Minibinder variants against a hemerythrin-like domain-containing protein

The binder covered a mostly helical surface of its target, a hemerythrin-like domain-containing protein from Betaproteobacteria. This surface comprised the N-terminal loop and helical stretches from near each end of the chain, with histidines and a few hydrophobic side chains set among many arginines. Every structure and binding outcome described here was computed, not measured.

Target sequence: MKRTEALAGLSREHHGALVMAQRIAAGALSPADLGRRFDRELNPHFLAEERFLLPFLERAGAAALAERTRHEHDEMRRLAAAVEEGDADALASFGIALREHVRFEERELFVAVEALLKPESLRELGQCLTASS

Starting sequence of the 94-residue binder: SIERLKSKFKDTLDFMKVIYGNSAPDLDAKNQKLKSDLNNAKTLAEVEKVIKEAQEVAKEVRKAFPGKADDVDDLEDMLRILMYELEALEKANQ

Computed backbone of the complex, before any changes:
């Protein structure tokens, strides 16, 4: 199945996120490395989705998907903060949450975007995401 | 770039190794062949062929390690996302 161009950049970032989740599960990513990658890669990805993607879904009648996305982003922010404060269990929980979140976005959220947004809205979304990058 | 795509693909094949570990020499031989073919690939068409072969090996890993189905799901997602990136690069080269 082909990914719409508007989402291609976000989808490419999901590969690195899955690698990160698997390194956490293997005990191969330190809390400090997680903190750096969260601040530089994951949180900016979440913010772009929240600012530019989720409002289109809300206007298209998919507010429940937007709410789930925000909730999962906030849960991962909470876990990342706990890791920074030395909570070792939060690191493992973050890895699980991240892999499940990427699955949700690739298999459900992005599929819904592709099904629900009109071509004009997809083009506008793609412009917003490209400009913000 | 094709080199960035190949680098991500190498990470994906390293993860495949993590899934089957040290107890599957036949799968390891296939993974090493995938790594060699990837290293030698110079065109997007050649990389695409290796991705498709890796998708077939992932099915074998799933069959051999049913307790690792969640990990294989992630492996399959990684391979699908590599295919998305390859398709974007092909469009850029038209």
């Amino acid at each position: 199945m082909k990914r719409t161009e508007a989402l291609a950049g976000l989808s490419r970032e999901h590969h690195g996120a899955l690698v990160m989740a698997q390194r956490i599960a293997a005990g191969a990513l330190s809390p400090a490395d997680l903190g750096r990658r969260f601040d530089r890669e994951l949180n900016p990805h979440f913010l772009a989705e929240e600012r530019f993607l989720l409002p289109f879904l809300e206007r298209a009648g998919a507010a429940a998907l937007a709410e789930r996305t925000r909730h999962e982003h906030d849960e991962m922010r909470r876990l990342a903060a706990a890791v920074e404060e030395g909570d070792a269990d939060a690191l493992a929980s973050f890895g699980i949450a991240l892999r499940e979140h990427v699955r949700f976005e690739e298999r459900e959220l992005f599929v819904a975007v592709e099904a629900l947004l009109k071509p004009e809205s997809l083009r506008e979304l793609g412009q917003c995401l490209t400009a913000s990058s | 770039s094709i080199e960035r795509l190949k680098s991500k693909f190498k990470d994906t094949l390293d993860f495949m190794k993590v899934i089957y570990g040290n107890s599957a020499p036949d799968l390891d031989a296939k993974n090493q062949k995938l790594k060699s073919d990837l290293n030698n690939a110079k065109t997007l068409a050649e990389v695409e062929k290796v991705i498709k072969e890796a998708q077939e090996v992932a099915k074998e890993v799933r069959k051999a390690f049913p307790g690792k189905a969640d990990d294989v799901d992630d492996l399959e997602d990684m391979l699908r996302i590599l295919m998305y990136e390859l398709e974007a690069l092909e469009k850029a080269n038209q």

1. Leucine in place of binder Phe65 was predicted to be about neutral for binding. The position lay in a loop, and neither side chain made steady contact with the target, which probably explains the indifference. The starting design remained the running best.

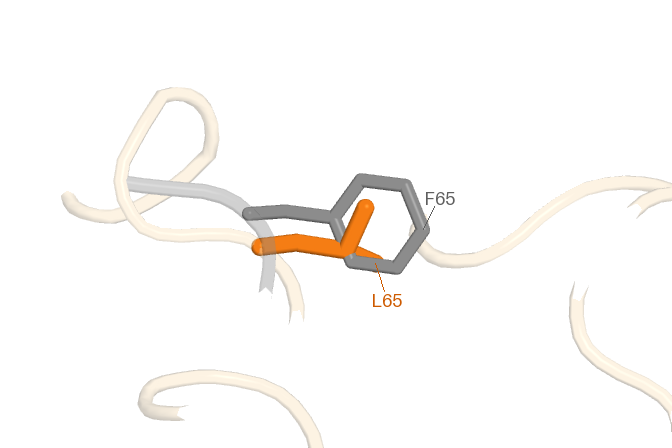
Leucine (orange) in place of Phe65 (gray), with target residues, blue in other close-ups, too distant to be drawn. Each close-up shows one of several predicted models, with close polar atoms joined by dashes; only those that persist from model to model count as bonds in the text.

2. Between the running best and the variant with leucine in place of Asp74, the better predicted binder was the variant. On binder helix 4, Asp74 had formed salt bridges with target Arg99 and Arg103, whereas leucine lay against target Leu18, Gln22 and Arg99. The salt bridge from binder Asp70 to Arg103 gave way to one from binder Asp73, and binder Lys8 gained a hydrogen bond to the backbone of target Arg12. Covering nonpolar surface around Leu18 plausibly outweighed the lost charge pairing. Leu74 was carried forward.

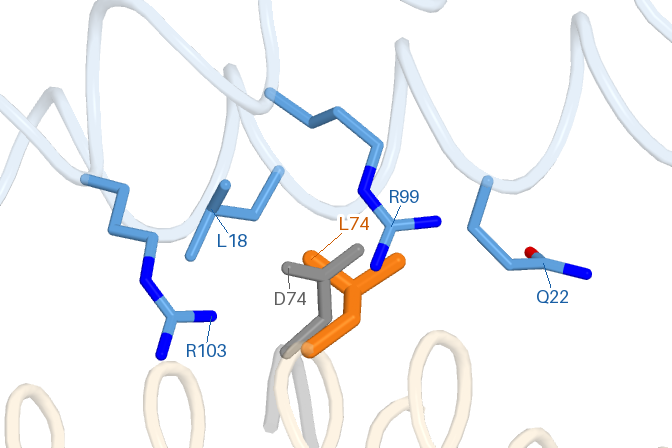
Leucine in place of Asp74, with target Leu18, Gln22, Arg99 and Arg103.

3. The variant with glutamate in place of Met78 was predicted to bind less tightly than the running best. The methionine, on helix 4, had rested against target His15, Leu18 and Val19; glutamate kept His15 and Leu18 but lost Val19. A carboxylate is costly to remove from water, and this partly hydrophobic patch probably offered little in return. Met78 stayed.

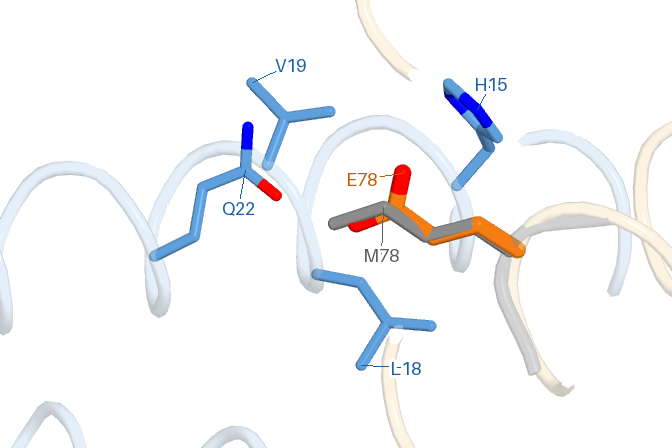
Glutamate in place of Met78, with target His15, Leu18, Val19 and Gln22.

4. Phenylalanine in place of Ile81 made for a far better predicted binder. Isoleucine, on helix 4, had touched target His14, His15 and Glu106, and the ring kept these while also reaching Ser11. A broad, nonpolar face likely suited the histidine-lined site. Among other shifts, binder Asp11 gained contact with target Val19 and a salt bridge to Arg23, while binder Leu74 lost touch with target Gln22. This variant became the running best.

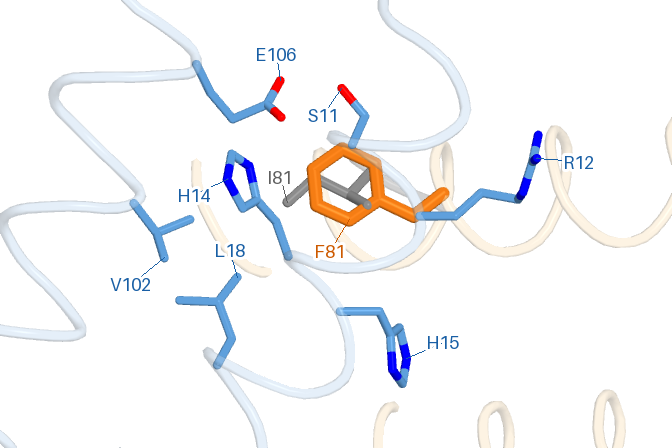
Phenylalanine in place of Ile81, with target residues including Ser11, His14, His15 and Glu106.

5. Arginine in place of Phe81 was predicted to hurt binding severely. Where phenylalanine had nestled among target Ser11, His14, His15 and Glu106, the variant could not be placed reliably on the target. Presumably a flexible, charged chain was a poor substitute for the ring, even with Glu106 nearby. The replacement was dropped.

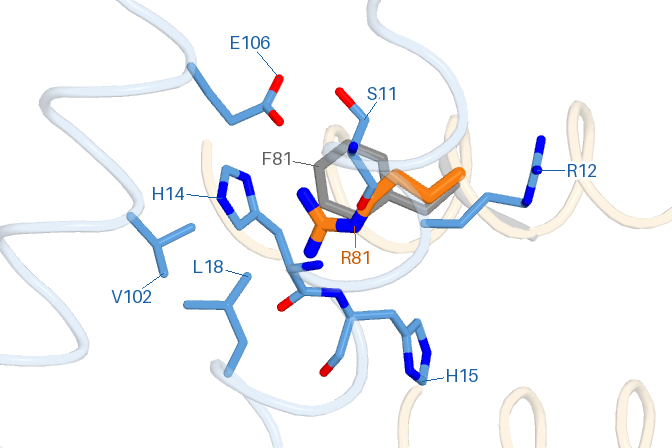
Arginine in place of Phe81, laid onto the earlier design's pose near target Ser11, His14, His15 and Glu106.

6. Of the running best and the variant with phenylalanine in place of Tyr84, the running best was the better computed binder. Both rings, on helix 4, lay against target Arg3, Ser11 and Arg12, but only tyrosine hydrogen-bonded to the Arg3 backbone. A salt bridge between binder Glu87 and target Lys2 also disappeared. The hydroxyl seemed to help secure the target's N-terminal loop, and Tyr84 was kept.

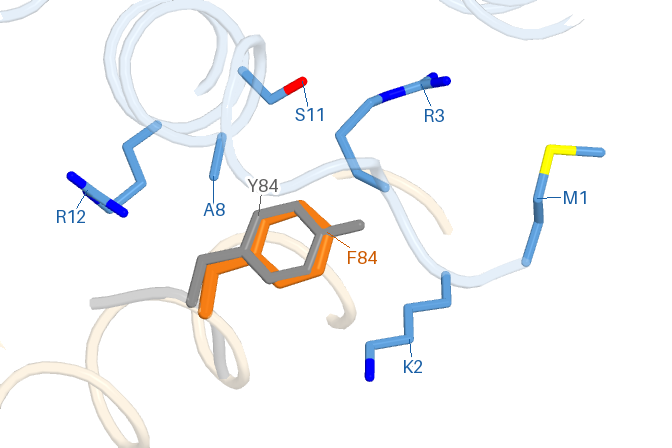
Phenylalanine in place of Tyr84, with target residues including Lys2, Arg3, Ser11 and Arg12.

7. With tyrosine in place of Asp73, the binder was predicted to hold the target far less tightly than the running best. Asp73, on helix 4, had leaned on target Arg107 and made a backbone hydrogen bond to it. Tyrosine only grazed target Arg103 and Arg107, and binder Asp70 and Leu74 lost their packing against Arg103. A small acidic residue probably fitted beside these arginines better than a bulky ring. Asp73 stayed.

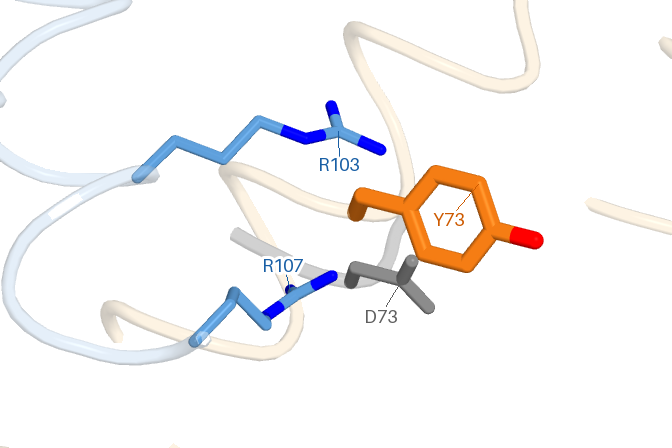
Tyrosine in place of Asp73, with target Arg103 and Arg107.

8. Asparagine in place of Asp77 made for a far worse modelled binder. The aspartate, on helix 4, had formed a salt bridge with target Arg107, and the variant yielded no dependable binding arrangement. Since asparagine is nearly the same size but neutral, the missing charge was the likely cause. The running best was unchanged.

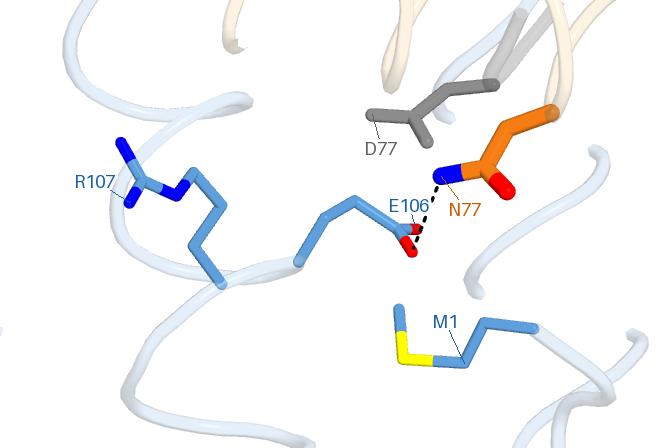
Asparagine in place of Asp77, with target Met1, Glu106 and Arg107.

9. Histidine in place of Phe81 was expected to weaken binding greatly. The variant's position on the target was uncertain, so nothing could be compared with phenylalanine's contacts around target His14 and His15. Histidine is aromatic but smaller and more polar, which suggested that a ring alone was not enough. Phe81 was retained.

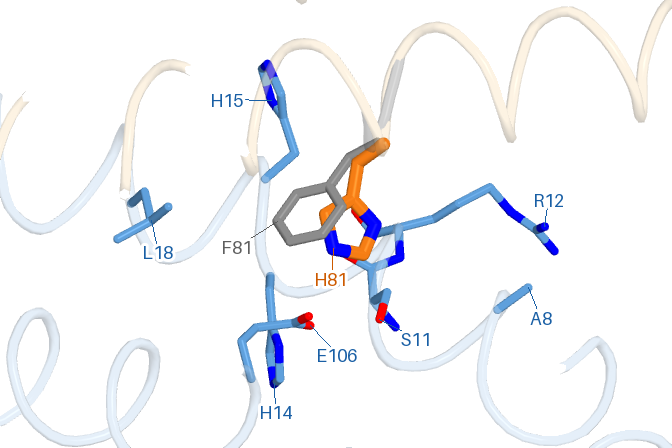
Histidine in place of Phe81, laid onto the earlier design's pose near target Ser11, His14, His15 and Glu106.

10. Between the running best and the variant with aspartate in place of Glu85, the prediction favored the variant. Glutamate, on helix 4, had only brushed target Arg12, whereas aspartate settled against it and formed a salt bridge. The shorter side chain apparently held the same charge in a better position. Binder Asp73 lost its packing against target Arg107. Asp85 joined Leu74 and Phe81 in the running best.

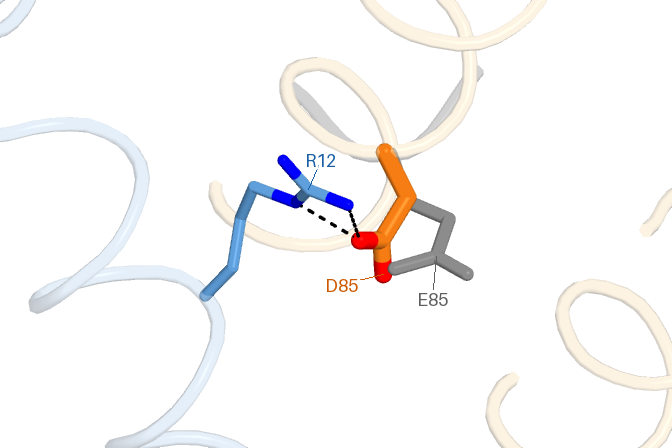
Aspartate in place of Glu85, with target Arg12.

11. The variant with phenylalanine in place of Met78 was computed to bind far more weakly than the running best. Methionine had lain against target His15 and Leu18, but no trustworthy complex emerged with phenylalanine. Both are hydrophobic, so the rigid ring may have been too bulky for the space. The replacement was not kept.

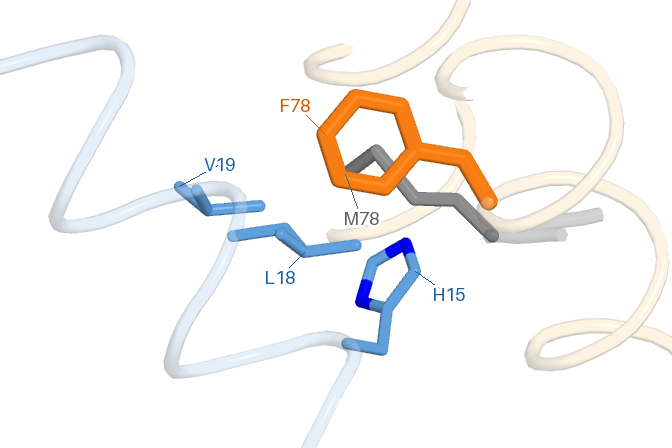
Phenylalanine in place of Met78, with target His15, Leu18 and Val19.

12. Glutamine in place of Phe81 made for a far worse predicted binder. Glutamine hydrogen-bonded to target Ser11 and Glu106 and to the backbone of Ser11 and His15, but it lacked phenylalanine's contact with His14. Binder Arg80 also lost its salt bridge with target Glu106. The new hydrogen bonds probably did little more than replace bonds to water, leaving the loss of nonpolar packing uncompensated. Phe81 stayed.

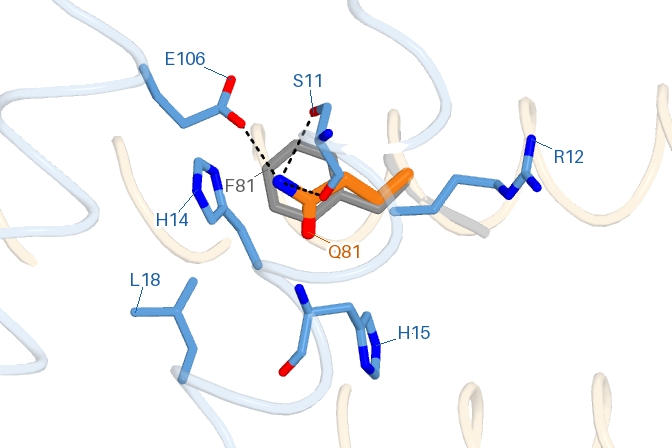
Glutamine in place of Phe81, with target residues including Ser11, His14, His15 and Glu106.

13. Leucine in place of Phe81 was predicted to hurt binding. It kept contact with target His14, His15 and Glu106 but exchanged Ser11 for Leu18. Among other shifts, binder Asp11 lost its hold on target Val19 and Arg23. The penalty was milder than for the polar replacements, suggesting that hydrophobicity met part of this site's needs and the broad ring added more. The running best stood.

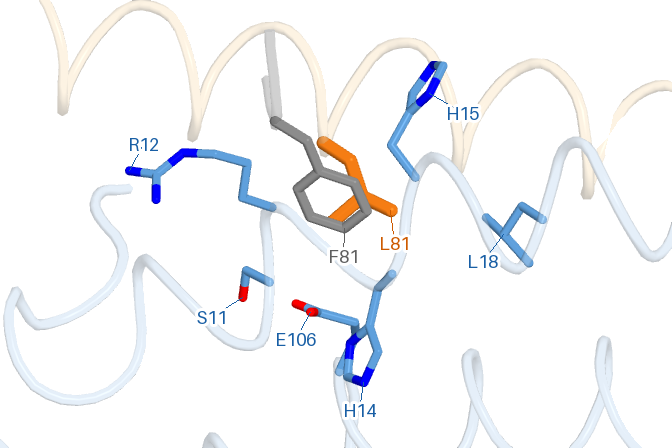
Leucine in place of Phe81, with target residues including Ser11, His14, His15, Leu18 and Glu106.

14. Of the running best and the variant with leucine in place of Asp11, the running best was by far the better predicted binder. On helix 1, both side chains touched target Val19, but only aspartate formed a salt bridge with Arg23. Binder Lys8 and Asp70 also lost backbone hydrogen bonds to target His15 and Arg103, respectively. The charge pair may have helped position helix 1. Asp11 was kept.

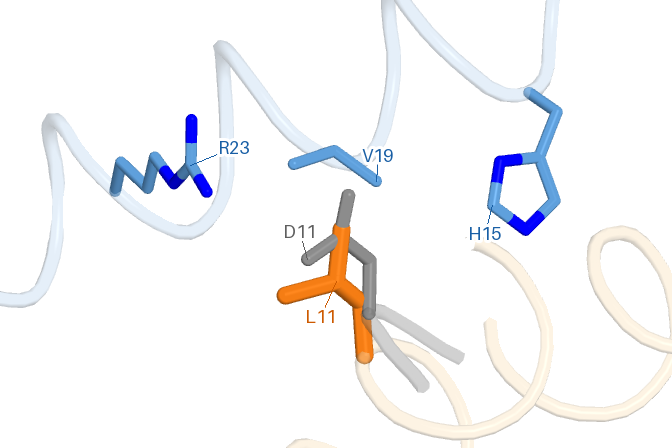
Leucine in place of Asp11, with target His15, Val19 and Arg23.

15. The variant with tyrosine in place of Met78 was predicted to bind far less tightly than the running best. Methionine's fit against target His15 and Leu18 gave way to a complex too uncertain to interpret. As in round 11, a ring seemed to demand more room than the site offered. Met78 stayed.

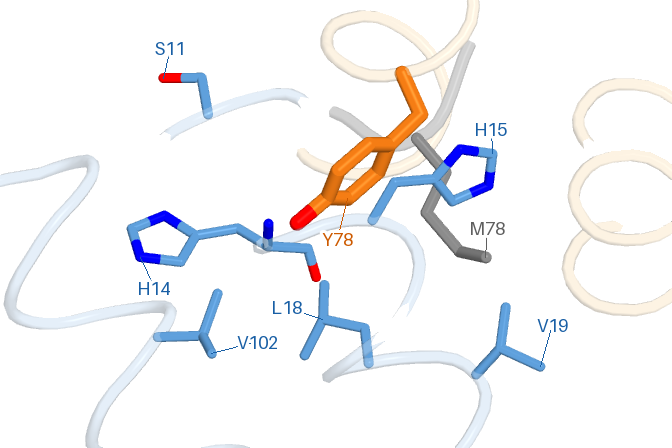
Tyrosine in place of Met78, with target residues including His14, His15, Leu18 and Val19.

16. Lysine in place of Arg80 left predicted binding essentially unchanged. Arginine, on helix 4, had formed a salt bridge with target Glu106 while sitting near the positive charges of target Arg3 and Arg107. Lysine made no lasting contact, so the lost attraction and the relieved repulsion may have cancelled. The running best kept Arg80.

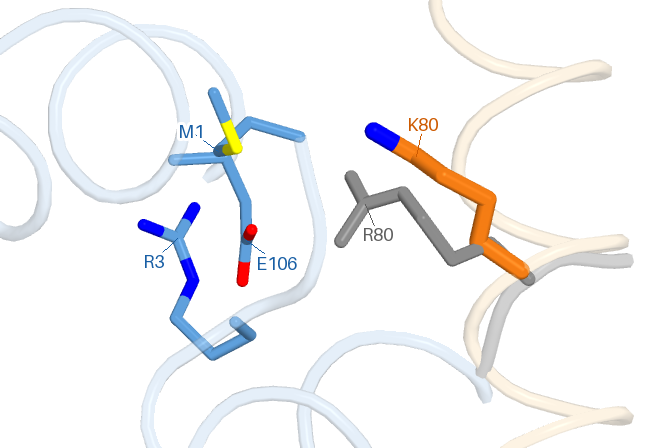
Lysine in place of Arg80, with target Met1, Arg3 and Glu106.

The best design overall came from round 10, with leucine in place of Asp74, phenylalanine in place of Ile81 and aspartate in place of Glu85. It was predicted to bind far better than the starting design, and its interface was modelled with confidence.

Final sequence: SIERLKSKFKDTLDFMKVIYGNSAPDLDAKNQKLKSDLNNAKTLAEVEKVIKEAQEVAKEVRKAFPGKADDVDLLEDMLRFLMYDLEALEKANQ

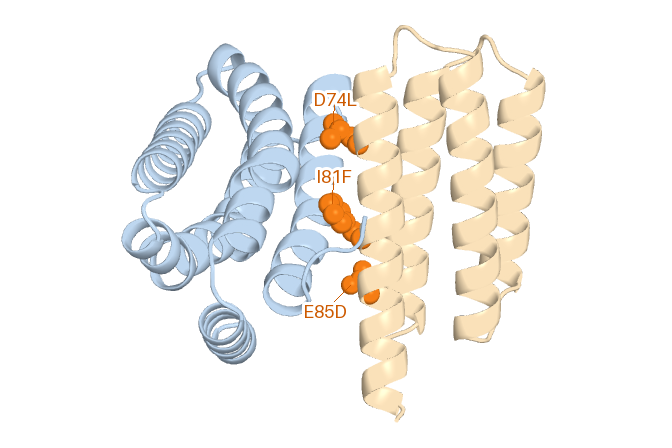
The whole final complex, with the target pale blue, the binder pale orange and the side chains that differ from the start as orange spheres.

Against this target, the predictions favored a nonpolar center on binder helix 4, covering target His14, His15 and Leu18: leucine at position 74, a flexible methionine at 78 and phenylalanine at 81. Around it they favored aspartates facing target arginines, with binder position 11 at Arg23, 77 at Arg107, 85 at Arg12 and 73 near Arg103 and Arg107. Tyrosine was preferred at binder position 84, where it hydrogen-bonded to the target's N-terminal loop, while positions 65 and 80 each tolerated the one conservative replacement tried. The predictions argued against polar or charged residues at 81 and, less strongly, leucine there; against aromatic rings or glutamate at 78; and against removing the hydroxyl at 84 or the negative charge at 11, 73 or 77.